# Editing a minibinder against YcgF

The binder covers a mixed surface on the blue light- and temperature-regulated antirepressor YcgF from Verrucomicrobiota. Helices and strands contribute hydrophobic side chains, with charged residues around them.

Target sequence: MSLVRLLYVSHLAKGCGPDELGKILEVSRRNNRKNGVTGALCYSARGFLQCLEGPAAAVNQLYRTIARDDRHLDVTLLDYADIQTRAFGDWSMAYVREDEIDRKILKRIRGAESFDPFDMAAGEAMDLLKEVVRERKEFLARQQAASED

Starting binder: GKEERDAKKIRDLMLMMNYLEMLQKEAEERGFSKEKIDRMMEKLEKRNGITDPSVLEKVRRNREEVFKELAAQ

Predicted complex (target, then binder):
């Protein structure tokens, strides 16, 4: 079974507030677990950046569903490739907000201190997602250790 | 304002979902079956409501209770 990675950007429709976003993310998490899809999503007011990894049939069907969902606007594919190893295999979906991104990481990867998903090359976007997910995992591990004291 | 309240809700939602992913991964590492893990994750999502940050803190504090319940299934 072929393993693929898909990287895309989009805008969230203006009428989609936190409650509607929560429903989207909850359903997406459950479906991803069921279908063997993993990935990461970085969210900002300027747009979504999302990586999907999994069996080609599942990833392709999920992308078609996203592209038809009127809550996603301007859905734009950045990259699609066969892969041998998942970058985000521990996550049905990791979630990172723009304000959680270290500006030094942005400067190193993009040469700028702002996150603008529609102005990123695919390689930059993938490098950014890997760095921020690693830092998010480390943050949550520190929070868990502190609460056990 | 409303914009600040919405941003906080989104932040809390994403933190909670990431924490549930870490619990799921740990349960897999401990050797629990996918079926038991899926049932437990569904219970946690329904019982707690995704947007309630006080519930997230309870789940973090009671991590070992989650694993005891998994073992009892």
């Amino acid at each position: 079974m072929s393993l693929v990675r898909l990287l895309y950007v989009s805008h969230l429709a203006k009428g989609c507030g936190p409650d509607e976003l929560g429903k989207i993310l909850e359903v997406s998490r459950r479906n991803n677990r069921k279908n063997g899809v993993t990935g990461a999503l970085c969210y900002s007011a300027r747009g979504f950046l999302q990586c999907l990894e999994g069996p080609a049939a599942a990833v392709n069907q999920l992308y078609r569903t996203i592209a038809r969902d009127d809550r996603h606007l301007d859905v734009t594919l950045l990259d699609y490739a066969d892969i041998q190893t998942r970058a985000f295999g521990d996550w049905s979906m990791a979630y990172v907000r723009e304000d959680e991104i270290d500006r030094k990481i942005l400067k190193r990867i993009r040469g700028a201190e702002s996150f603008d998903p529609f102005d990123m090359a695919a390689g930059e976007a993938m490098d950014l997602l890997k760095e921020v997910v690693r830092e998010r995992k480390e943050f949550l591990a520190r929070q868990q250790a502190a609460s056990e004291d | 304002g409303k914009e600040e309240r919405d941003a906080k809700k989104i932040r809390d939602l994403m933190l909670m979902m990431n924490y549930l992913e870490m619990l799921q991964k740990e349960a897999e590492e401990r050797g629990f079956s996918k079926e038991k893990i899926d049932r437990m994750m569904e219970k946690l999502e329904k019982r707690n409501g995704i947007t309630d940050p006080s519930v997230l803190e309870k789940v973090r504090r009671n991590r070992e209770e989650v694993f005891k319940e998994l073992a009892a299934q």

The binder has 73 residues in three helices. Helix 1 makes most of the initial contacts, running from the target's P18 past Y95 to D90. All structures and changes in binding described here are computed, not measured. Each mutant is compared with the parent sequence, the best design so far, and edits always refer to binder residues.

## K58->M

K58->M, in helix 3, is predicted to boost binding greatly. The lysine has no stable contact, whereas methionine rests against the target's G22. Glycine leaves a helix surface exposed, which plausibly suits an uncharged, flexible side chain. The pose also shifts: binder Y19 reaches target L140 and binder E21 gains a hydrogen bond to target S92, while some helix 1 packing is lost. This mutant becomes the parent sequence.

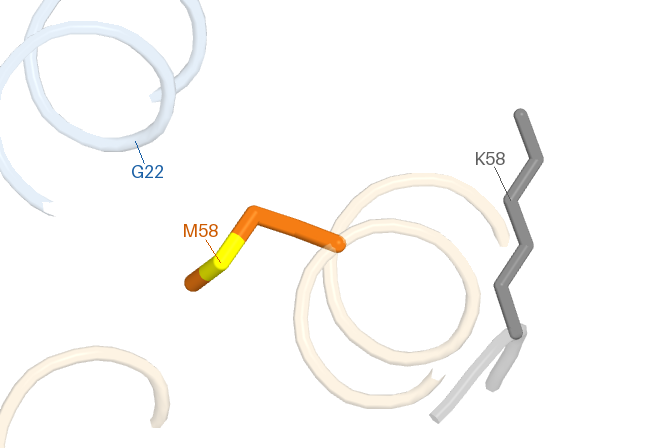
K58->M beside target G22, with the old binder overlaid on the new pose, the old side chain gray, the new one orange and target residues blue. Throughout, dashed lines are the polar contacts of just the one model drawn; the text follows the consensus of the predictions, so the two can differ.

## K9->E

K9->E, in helix 1, is expected to give a much weaker binder. Both side chains touch target P18, but the pose moves, and binder E26, M40 and K43 lose their contacts with target Q144 and S147. Repulsion from the target's neighboring D19 may be responsible. The lysine stays.

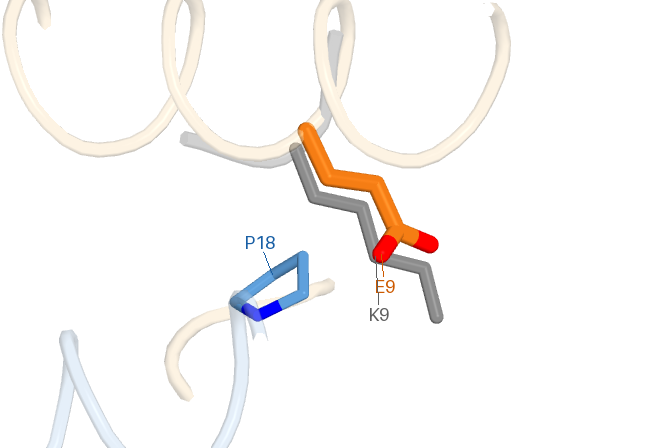
K9->E with target P18.

## R11->D

The predicted effect of R11->D, in helix 1, is strongly negative. Arginine lies against target R97 despite their like charges, and aspartate turns that contact into a salt bridge. However, it also sits close to target E100. That repulsion may outweigh the new bridge, and aspartate is a poor helix former too. The edit is dropped.

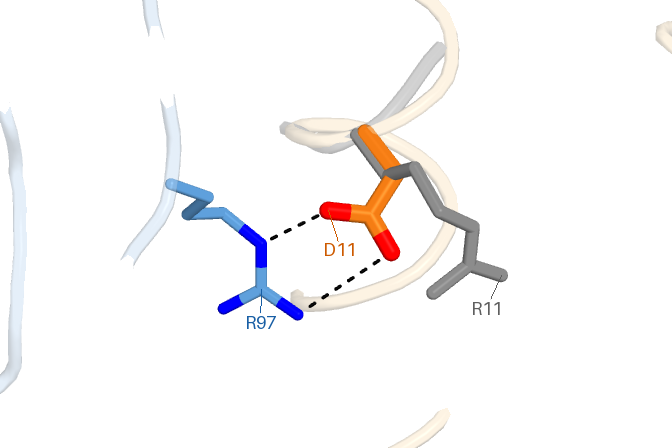
R11->D with target R97.

## K9->Q

K9->Q is predicted to be harmless, though no improvement. Glutamine keeps the contact with target P18. Taken with the glutamate result, this suggests that position 9 can spare its positive charge but cannot accept a negative one. The parent sequence stands.

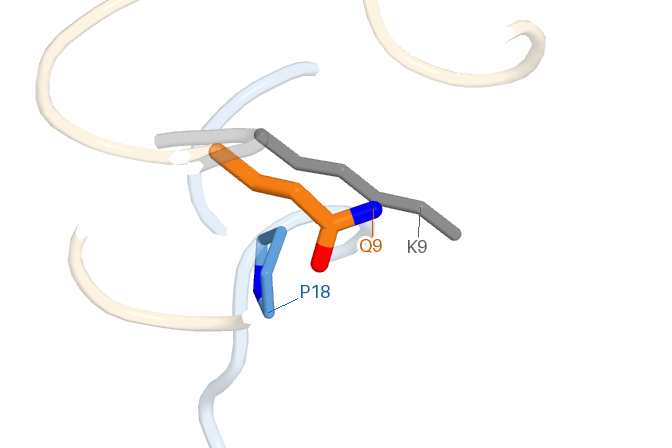
K9->Q with target P18.

## F32->H

F32->H, in a binder loop, leaves predicted binding about the same. Phenylalanine only grazes target Q144 and histidine makes no lasting contact, so there seems little to lose here. The edit is not kept.

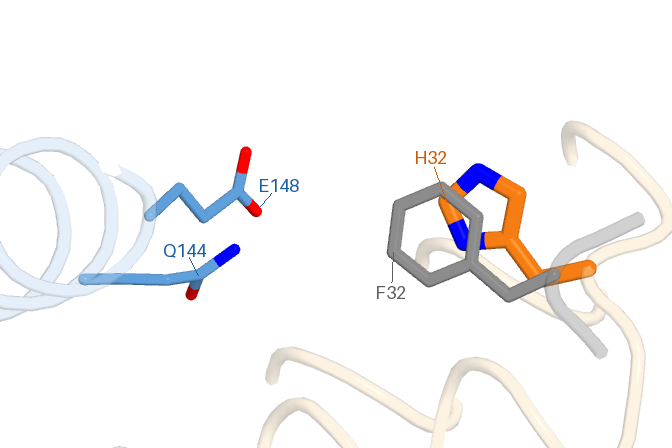
F32->H with target Q144 and E148.

## E21->D and N62->Q

Together, E21->D in helix 1 and N62->Q in helix 3 are predicted to be advantageous. Aspartate retains the salt bridge to target R29, the packing against W91 and S92, and the hydrogen bonds to S92. It adds a hydrogen bond to the target's M93 backbone, so the shorter acid appears to fit this loop well.

The longer Q62 still touches target E26 and now hydrogen-bonds to R29. Elsewhere, binder K9 gains a salt bridge to target D19, while binder Y19 and M22 leave target Q144. Neither edit can be credited alone, and both enter the parent sequence.

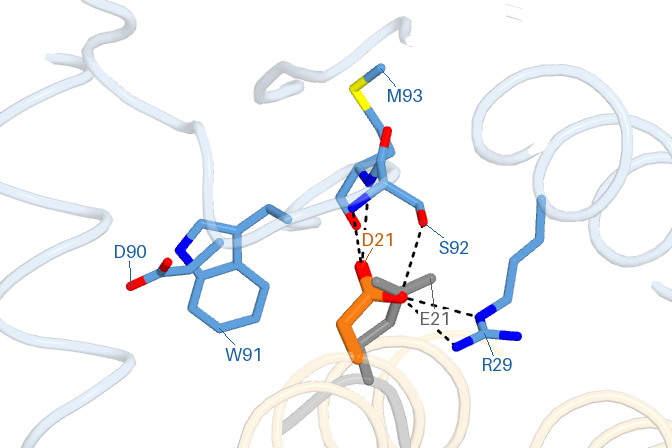
E21->D with target R29, D90, W91, S92 and M93.

## M40->L

M40->L, in helix 2, is predicted to be tolerated, without benefit. Methionine brushes target Q144 and E148, and leucine settles against E148. A hydrophobic side chain probably gains little from an acidic partner. Methionine remains.

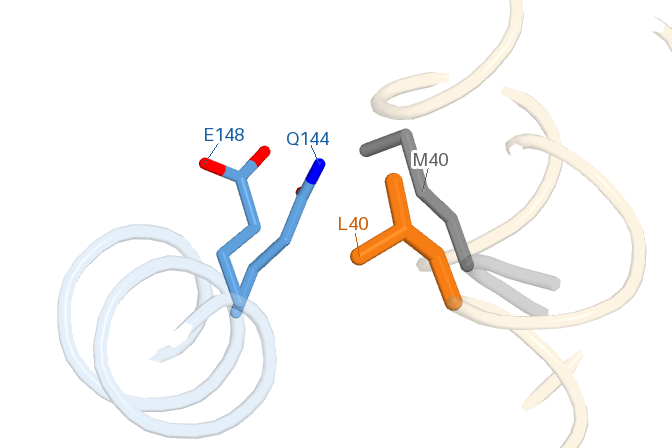
M40->L with target Q144 and E148.

## M40->L and Q73->R

Combining M40->L with Q73->R has no clear predicted effect. Leucine again meets target E148, while neither residue at the binder's C-terminus engages the target. Neither edit is adopted.

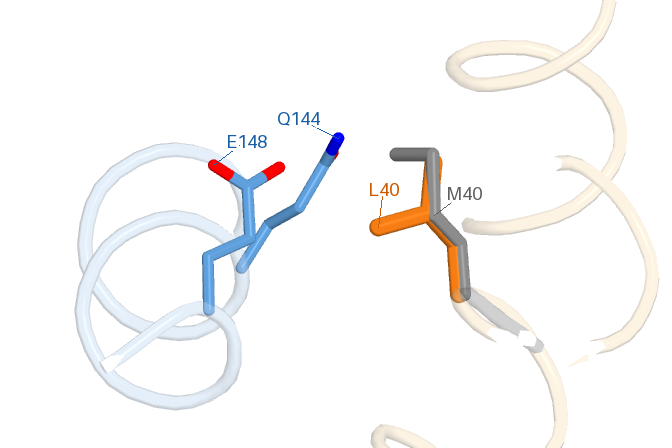
M40->L with target Q144 and E148.

## K46->E and Q73->R

With K46->E in helix 2 and Q73->R, the binder is expected to be about as strong as before. Neither position holds a target contact before or after, which probably explains why even a charge reversal passes unnoticed. The parent sequence is unchanged.

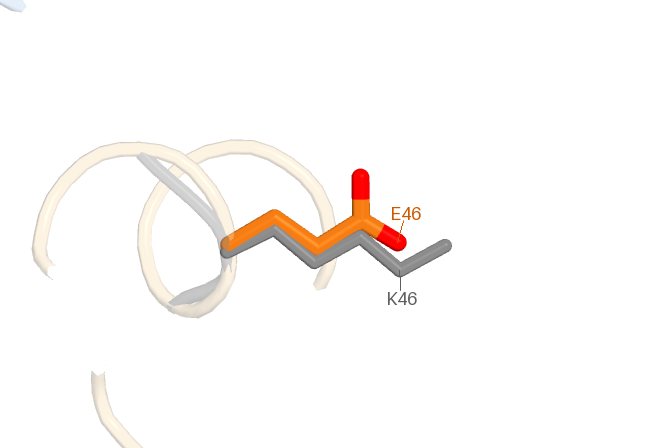
K46->E, with no target residue near enough to draw.

## R11->K

The predicted effect of R11->K is neutral. Lysine lies against target R97 as arginine does. Both are long and positive, unlike aspartate, which fits the idea that reach or compatibility with target E100 matters more than pairing with R97. Arginine is retained.

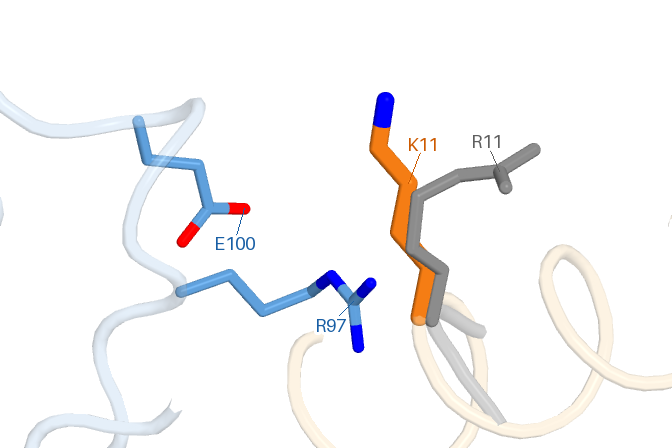
R11->K with target R97 and E100.

## M14->W

M14->W, in helix 1, is predicted to be severely damaging. Methionine nestles among the target's L21, L25, Y43 and Y95. With tryptophan, the binder cannot be placed reliably, so its new contacts are unknown. The likely explanation is that a large, rigid ring overfills a hollow to which methionine can adapt. The edit is discarded.

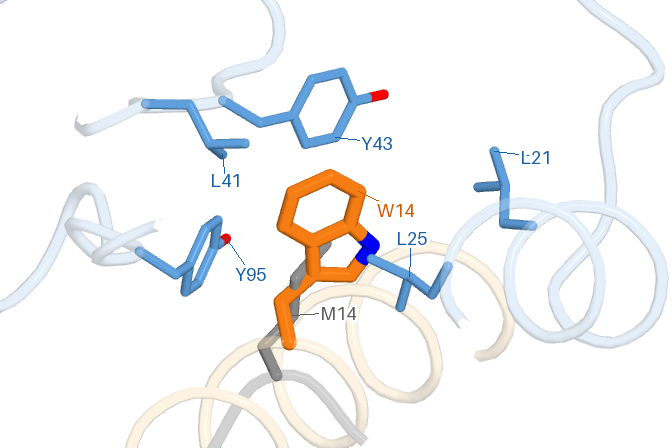
M14->W with target L21, L25, L41, Y43 and Y95.

## R11->K and M40->L

Pairing R11->K with M40->L is predicted to be harmless but no help. Lysine keeps the contact with target R97, and leucine rests on target E148. Each behaves as it does alone, and neither is carried forward.

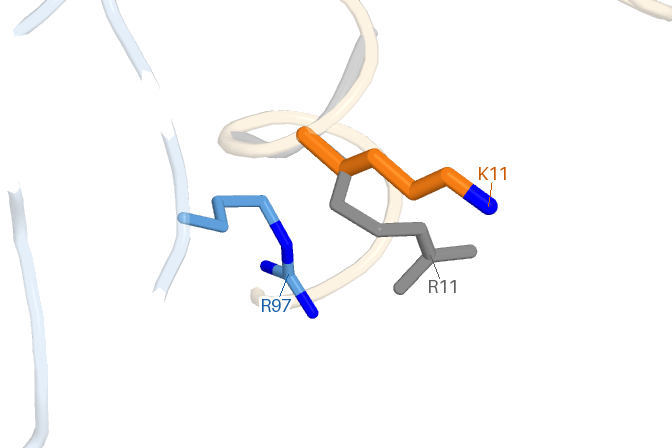
R11->K with target R97.

## Q73->R

Q73->R by itself makes little difference to predicted binding. The terminal residue stays out of steady contact, so its added charge has no evident partner on the target. Glutamine stays.

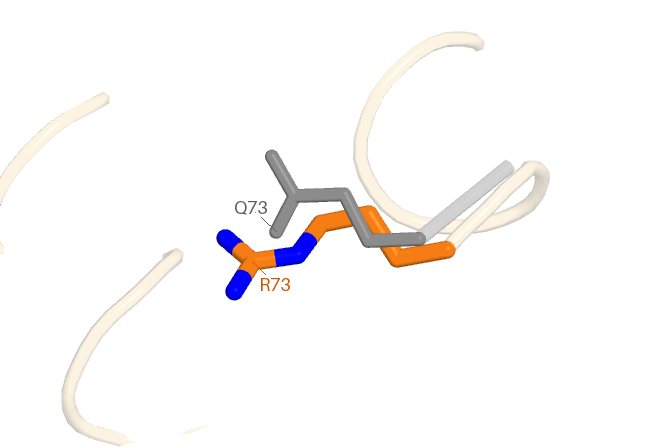
Q73->R, with no target residue near enough to draw.

## E69->Q

E69->Q, in helix 3, is predicted to be tolerated, with no gain. A salt bridge to target R33 gives way to a hydrogen bond, which seems an adequate substitute, perhaps because binder E28 also pairs with that arginine. The parent sequence keeps its glutamate.

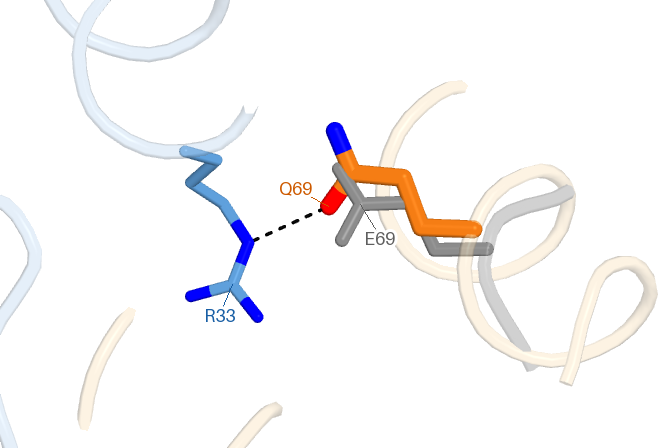
E69->Q with target R33.

## E28->W and V66->Q

E28->W in helix 1, together with V66->Q in helix 3, is predicted to diminish binding sharply. In the parent sequence, E28 forms a salt bridge with target R33, and V66 only skims target R29. The mutant has no trustworthy pose. Losing the bridge, adding bulk or making position 66 polar could each contribute, and the effects cannot be separated. Both edits are set aside.

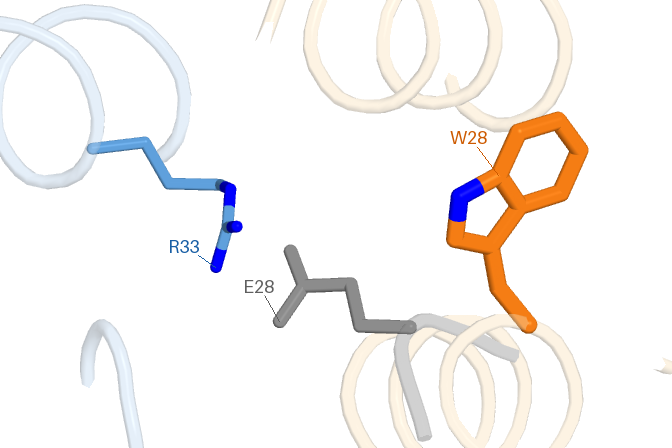
E28->W with target R33, the mutant overlaid on the parent sequence's pose.

## N18->D and Q62->M

For N18->D in helix 1 with Q62->M, the predicted effect is close to nil. Like asparagine, aspartate touches target W91 and Y95 and hydrogen-bonds to the Y95 backbone. It trades contact with target L140 for A94 and a salt bridge to R136. Methionine still touches target E26 but gives up the hydrogen bond to R29. The gain and loss may cancel, or both may be small. Neither edit is kept.

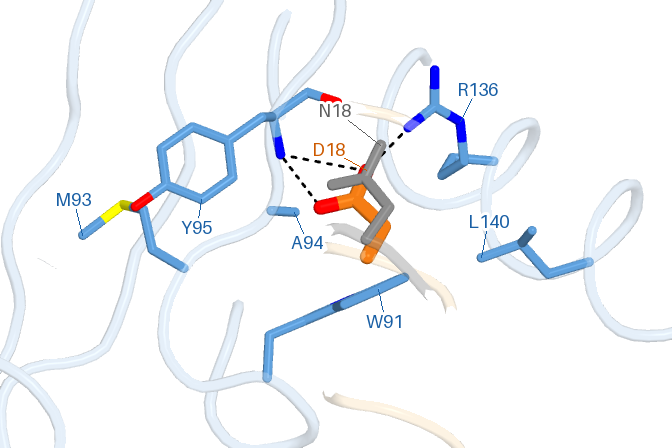
N18->D with target W91, M93, A94, Y95, R136 and L140.

## The resulting design

The best design carries K58->M, E21->D and N62->Q. It is expected to be a much stronger binder than the starting design, and its interface is modelled with confidence. In this pose, M58 lies against target E26.

Final binder: GKEERDAKKIRDLMLMMNYLDMLQKEAEERGFSKEKIDRMMEKLEKRNGITDPSVLEMVRRQREEVFKELAAQ

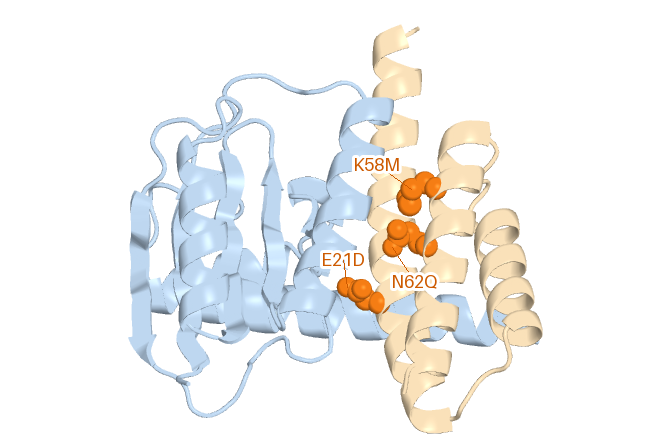
The final complex, with the target pale blue, the binder pale orange and the side chains that differ from the start as orange spheres.

## What this target wants

The predictions favor a hydrophobic face on helix 1, with binder I10, L13, M14 and M17 covering the target's P18, L21, L25, Y43 and Y95. Position 14 suits flexible methionine, and tryptophan should be avoided there. Further along, short polar side chains at 18 and 21 hydrogen-bond to the backbone of the target's S92, M93 and Y95.

On helix 3, methionine is favored over lysine at 58, near target G22 and E26. Aspartate at 21 and glutamine at 62 are favored as a pair, both engaging target R29. Target R33 is met by binder E28 and E69; the latter can become glutamine, but E28->W with V66->Q is best avoided.

The predictions also favor keeping acids away from positions 9 and 11, even where a salt bridge looks available. Lysine or glutamine serves at 9, and arginine or lysine at 11. The substitutions tried at the peripheral positions 32, 40, 46 and 73 offer no predicted advantage.